# Reading an antibody interface on SACOL2570

A lone tryptophan sits in a loop of the target, a sequence from the putative bacterial acetyltransferase SACOL2570. The site around it includes small loop residues and a strand where lysines alternate with hydrophobic side chains. The binder is an antibody Fv.

Target sequence: MYLLAYIREYAWVGAGATILPGVCIGRHAIVGAGSVVTKDVPDYAVAVGNPAKVIKMLDKEKFQED

Starting design: VH: EVQLVESGGGVVQPGGSLRLSCAVSGFTVSDYDMHWVRQAPGKGLDWVSLISSGGDRTYYADSVKGRFTISRDSSKNSLYLQMNSLRTEDTALYYCAKENFDEYEERDEDSIIWGQGTMVTVSS VL: DIQMTQSPSSLSASVGDRVTITCRASQSVIELLNWYQQKPGKAPKLLIYVADILDSGVPSRFSGSGSGTDFTLTISSLQPEDFATYYCQQFFSNARTFGPGTKVDIK

All structures and binding effects here are model predictions, and experiments might show something different. Numbering runs sequentially along each chain, not by an antibody scheme. Binder residues are marked heavy or light. Each variant is compared with the template, the best design so far, which is initially the starting design.

## 1. Heavy N100Q, heavy E103L and light N94Q

Do these edits together increase binding, decrease it or leave it unchanged?

Prediction: Binding decreases sharply.

In the template, heavy N100 hydrogen-bonds to target K53 and heavy E103 lies against that lysine, both from CDR-H3. Light N94 in CDR-L3 touches target A33. The edits lengthen both amides and remove a negative charge beside the lysine. The variant has no reliable pose, and no single edit can be blamed.

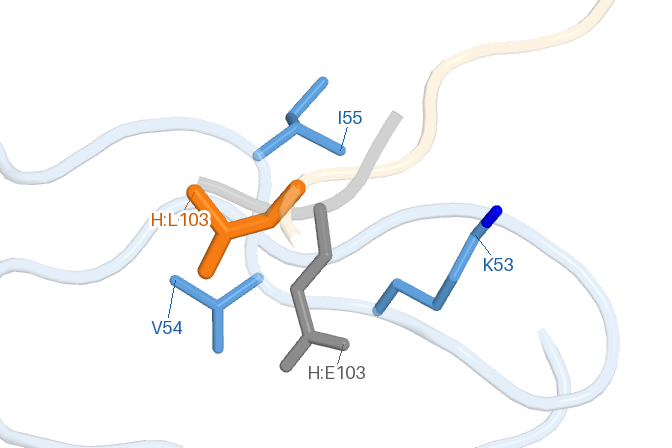
Heavy E103L near target K53, V54 and I55, with the old side chain gray, the new one orange and target residues blue. Only one of the repeated predictions is pictured each time, with dashes for its possible hydrogen bonds; the text follows the consensus of the predictions, so the two can differ.

## 2. Heavy D102S, light I30T and light V50T

Is it correct to say that this variant outperforms the template?

Prediction: No, it underperforms.

Light I30 in CDR-L1 rests on target W12 and I30, while light V50 in CDR-L2 meets target V46, I55 and K56. Heavy D102 only grazes target K53 and I55. The threonines bring hydroxyls into largely hydrophobic contacts, a plausible cost, although the new contacts are uncertain and the edits are not separated.

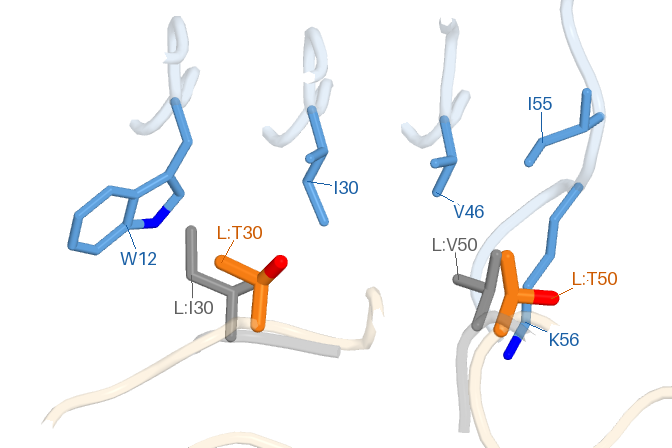
Light V50T and I30T with target W12, I30, V46, I55 and K56.

## 3. Heavy S53E

If I introduce heavy S53E, does binding go down?

Prediction: Yes, it drops steeply.

Heavy S53 in CDR-H2 hydrogen-bonds through its backbone to target N50. Glutamate has the same backbone, yet the variant cannot be placed with confidence. Its longer, charged side chain may not fit so close to the target loop.

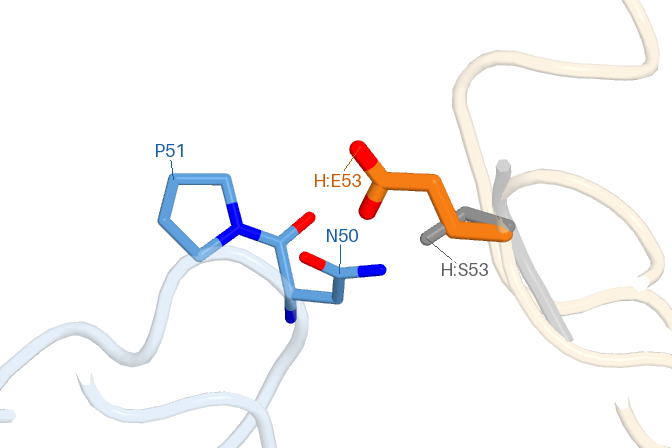
Heavy S53E beside target N50 and P51.

## 4. Heavy Y104D and light Y49R

I need a binder at least as good as the template. Does this variant clear that bar?

Prediction: No, it falls far short.

Heavy Y104 pairs backbone to backbone with target V54 and covers target V54, I55 and M57. Light Y49, a framework residue, also leans on I55. No dependable pose emerges, but replacing both rings with charges probably suits this hydrophobic surface poorly.

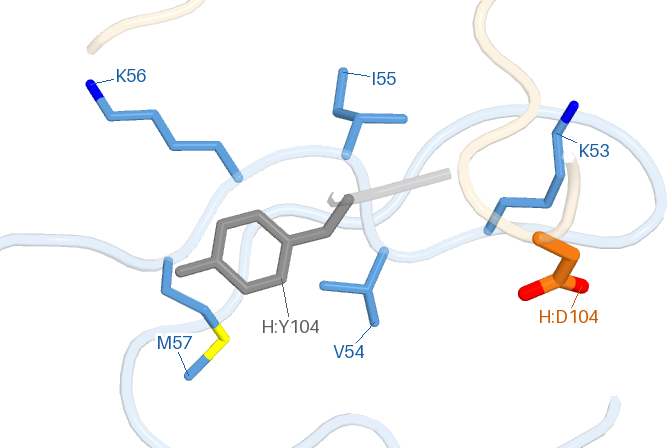
Heavy Y104D along target residues K53 to M57.

## 5. Light E31R, D52N and I53K

Do these edits tend to improve binding or spoil it?

Prediction: They spoil it badly.

Light E31 and D52 form salt bridges with target K56, and light I53 lies against it. The edits remove both acids and add two positive charges around a lysine. Repulsion is a reasonable inference, though the variant's pose is unresolved.

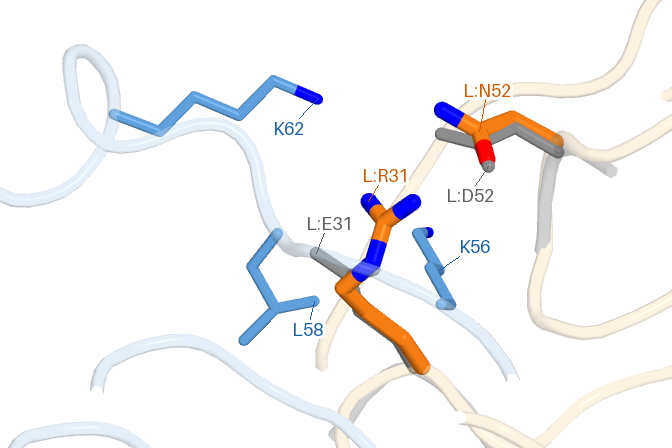
Light E31R and D52N near target K56, L58 and K62.

## 6. Light D52Q

Is binding preserved, improved or reduced following light D52Q?

Prediction: It is greatly reduced.

Glutamine can form hydrogen bonds, but it is longer than aspartate and lacks the charge for the salt bridge to target K56. Its contacts are uncertain. This lone edit suggests that the CDR-L2 aspartate matters even with light E31 still present.

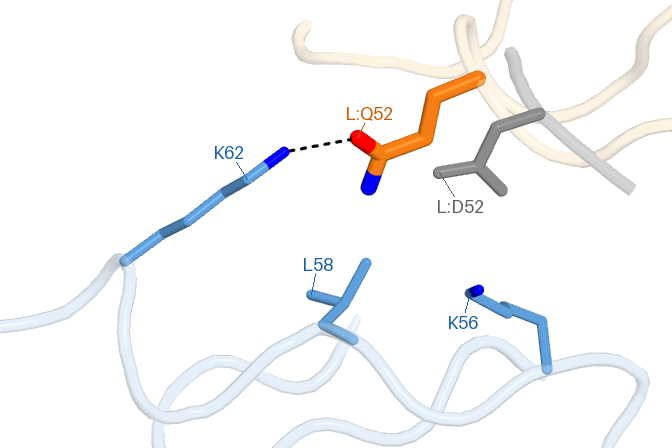
Light D52Q with target K56, L58 and K62.

## 7. Light S93G

How would you classify the effect of light S93G on binding: increased, decreased or unchanged?

Prediction: Decreased, by a wide margin.

Light S93 merely brushes target A33, so its contacts do not explain the result. Glycine may loosen CDR-L3, which holds light F92 against target W12, but there is no trustworthy pose to check.

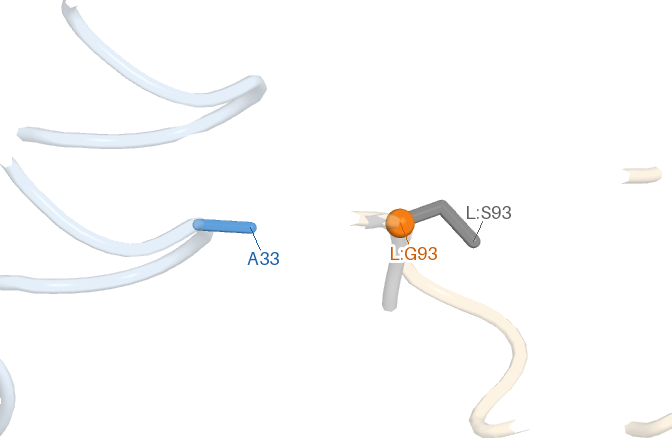
Light S93G beside target A33.

## 8. Light D52L and S93T

Does this variant outperform the template?

Prediction: No, it does far worse.

Leucine at light 52 cannot form the salt bridge to target K56, and threonine adds a methyl at light 93, near target A33. The binding arrangement is unclear. As in variant 6, the missing acid could account for the loss, so little is learned about threonine.

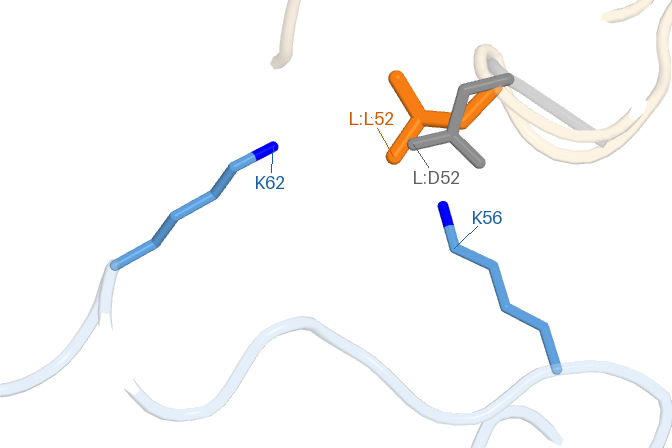
Light D52L near target K56 and K62.

## 9. Heavy V29I, heavy S53E and light F92L

So if I make these edits, does binding go down?

Prediction: Yes, it falls a long way.

Heavy V29 in CDR-H1 has no lasting target contact, heavy S53 bonds to target N50, and light F92 sits on target W12. The variant finds no convincing pose. Heavy S53E is very costly alone, so the other edits cannot be judged here.

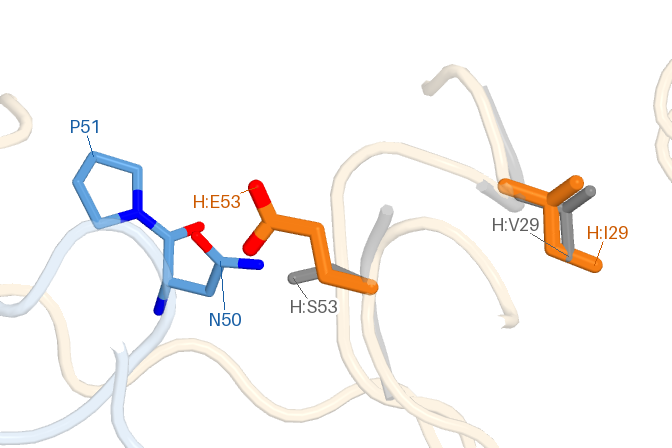
Heavy S53E and V29I, with target N50 and P51.

## 10. Heavy Y104F, light L32P and light F92L

Is this variant at least as good as the template?

Prediction: No, it falls short.

Heavy 104 loses its hydroxyl beside the target strand, and light 92 loses the ring that meets target W12. Proline replaces light L32, which touches target I30, and may distort CDR-L1. With the pose uncertain, the cause stays open.

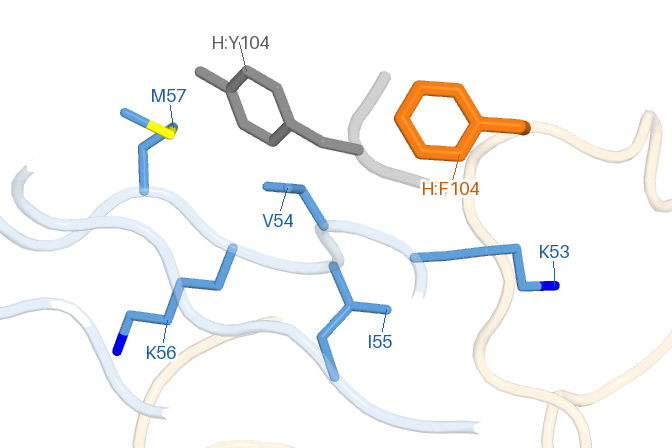
Heavy Y104F beside target V54, I55 and M57.

## 11. Light I30L

Could you tell me whether light I30L tends to improve or spoil binding?

Prediction: It tends to improve it.

Leucine contacts target W12 and I30, just as isoleucine does. It is equally large and hydrophobic but branches farther from the backbone, which may give a better fit against the tryptophan. Light I30L joins the template.

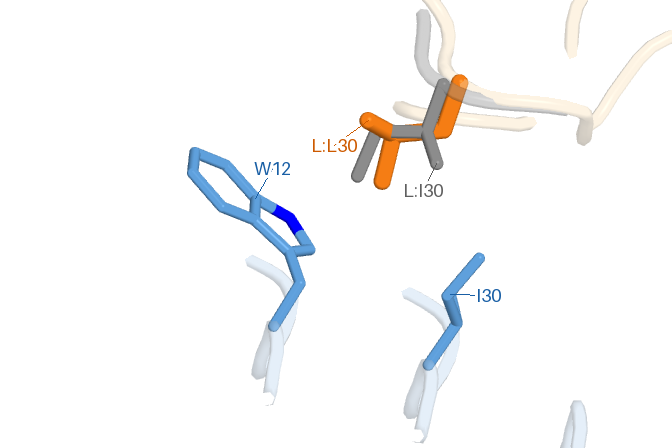
Light I30L against target W12 and I30.

## 12. Heavy G54Y and light S93F

Following these edits, is binding preserved, improved or reduced?

Prediction: Reduced, and heavily so.

Heavy G54 in CDR-H2 makes no persistent target contact, and light S93 only skims target A33. Large rings at these small positions could crowd the interface or reshape the loops. The variant's placement is too uncertain to tell.

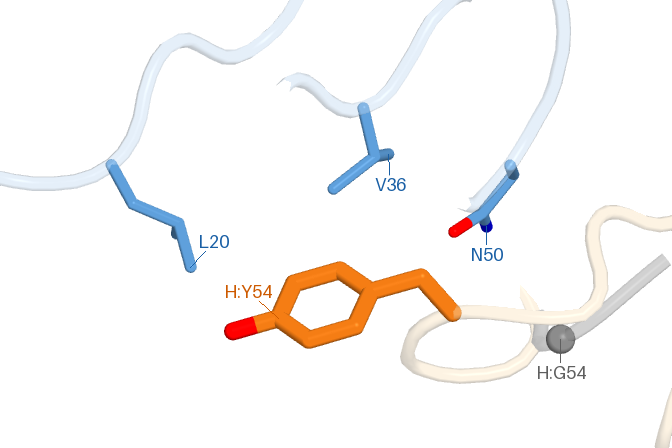
Heavy G54Y with target L20, V36 and N50.

## 13. Heavy S53E and light N94Q

Is binding increased, decreased or unchanged by this pair?

Prediction: It is strongly decreased.

In the current template, heavy S53 hydrogen-bonds to the backbone of target N50. Light N94 bonds to the backbone of target A15 and touches target A33. Longer side chains may upset these close contacts, but no firm pose is available, and heavy S53E again masks its companion's effect.

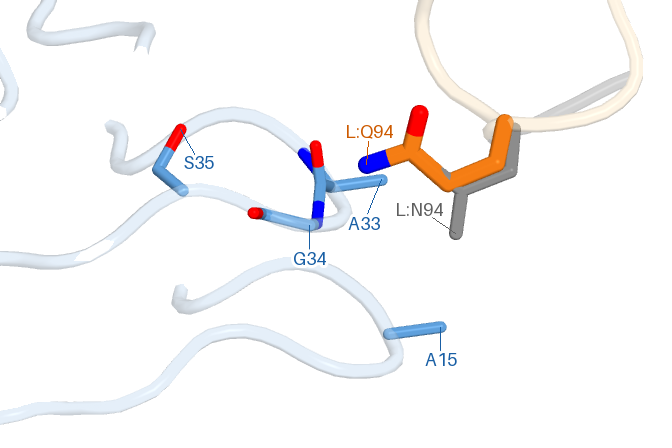
Light N94Q near target A15, A33, G34 and S35.

## 14. Heavy R57T

Would it be correct to say that heavy R57T beats the template?

Prediction: No, it trails far behind.

Heavy R57 reaches from CDR-H2 to hydrogen-bond with target T18 and the backbone of target G16. Threonine is probably too short to span that gap, and the variant lacks a credible pose.

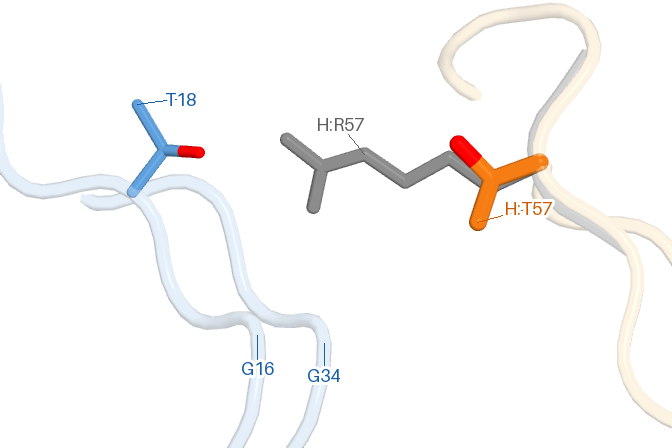
Heavy R57T with target G16, T18 and G34.

## 15. Heavy D102P and Y104I

If I introduce both edits, does binding go down?

Prediction: No, it goes up substantially.

Heavy I104 keeps the tyrosine's backbone pairing with target V54 and its packing on target V54, I55, K56 and M57. Heavy P102, like the aspartate, hardly touches target I55. Elsewhere, heavy F101 gains contact with target V48, while light N94 loses contact with target A33.

Isoleucine favors extended backbones and proline may stiffen CDR-H3, so either could help the loop sit along the strand. Credit belongs to the pair, and both enter the template.

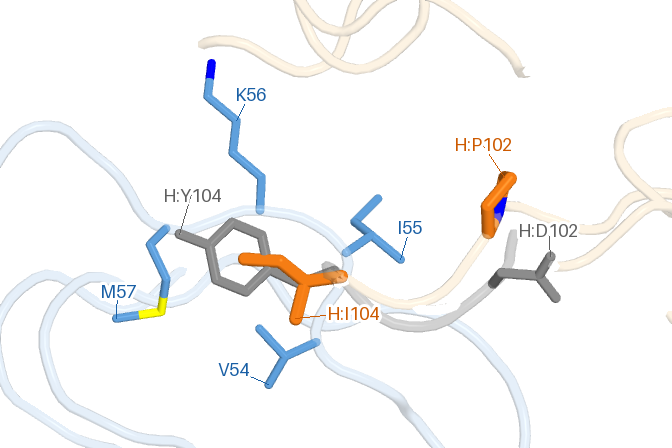
Heavy Y104I and D102P along target V54, I55, K56 and M57.

## 16. Heavy V29I, light F92V and light A95V

I need to match the template or do better. Does this variant clear that bar?

Prediction: Yes, and it surpasses it.

Light V92 packs against target W12 as the phenylalanine does, so a ring appears unnecessary there. Heavy 29 and light 95 have no sustained target contact before or after, while light N94 regains target A33. A subtle shift in the loops is possible, but the contacts do not single out a cause. All three edits are kept.

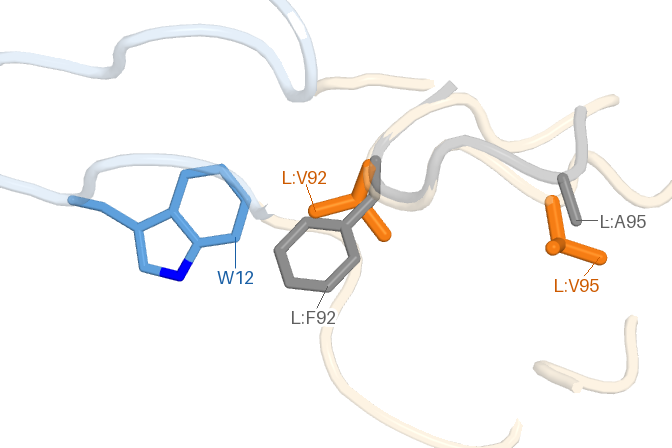
Light F92V and A95V, with target W12.

## The resulting design

Variant 16 is the best overall, with a confidently modelled interface and far better predicted binding than the start. It carries heavy V29I, D102P and Y104I, and light I30L, F92V and A95V.

Final design: VH: EVQLVESGGGVVQPGGSLRLSCAVSGFTISDYDMHWVRQAPGKGLDWVSLISSGGDRTYYADSVKGRFTISRDSSKNSLYLQMNSLRTEDTALYYCAKENFPEIEERDEDSIIWGQGTMVTVSS VL: DIQMTQSPSSLSASVGDRVTITCRASQSVLELLNWYQQKPGKAPKLLIYVADILDSGVPSRFSGSGSGTDFTLTISSLQPEDFATYYCQQFVSNVRTFGPGTKVDIK

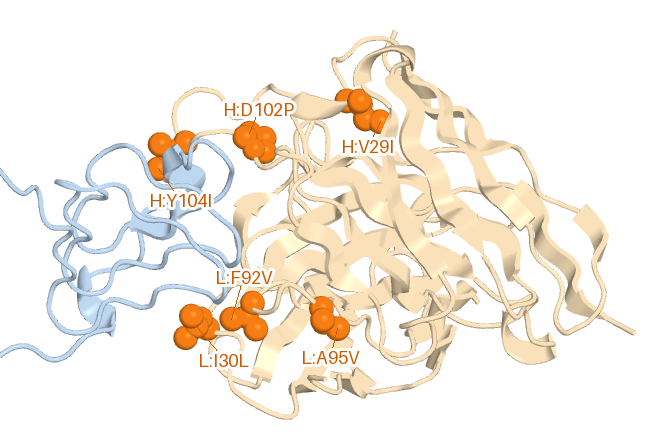
The final complex, target pale blue and binder pale orange, with side chains that differ from the start as orange spheres.

## What this target wants

Along the target strand, the predictions favor backbone pairing with hydrophobic cover. Heavy I104, accompanied by heavy P102, pairs with target V54, while heavy F101 and light V50 cover target I55. Around target W12 and I30, they favor aliphatic side chains: leucine at light 30, alongside light L32 and V92.

The target's lysines call for polar or acidic partners. In the final model, heavy N100 and E103 meet K53, light D52 forms a salt bridge with K56, and light E31 with both K56 and K62. Among the loop contacts, the predictions favor a small serine at heavy 53 for target N50 and a long arginine at heavy 57 for target G16. Serine at light 93 is also worth keeping despite its faint contact.

The clearest edits to avoid, each costly alone in the predictions, are heavy S53E, heavy R57T, light D52Q and light S93G. Combined edits also caution against positive charge near target K56, polar groups on the hydrophobic patches and bulky rings at small loop positions.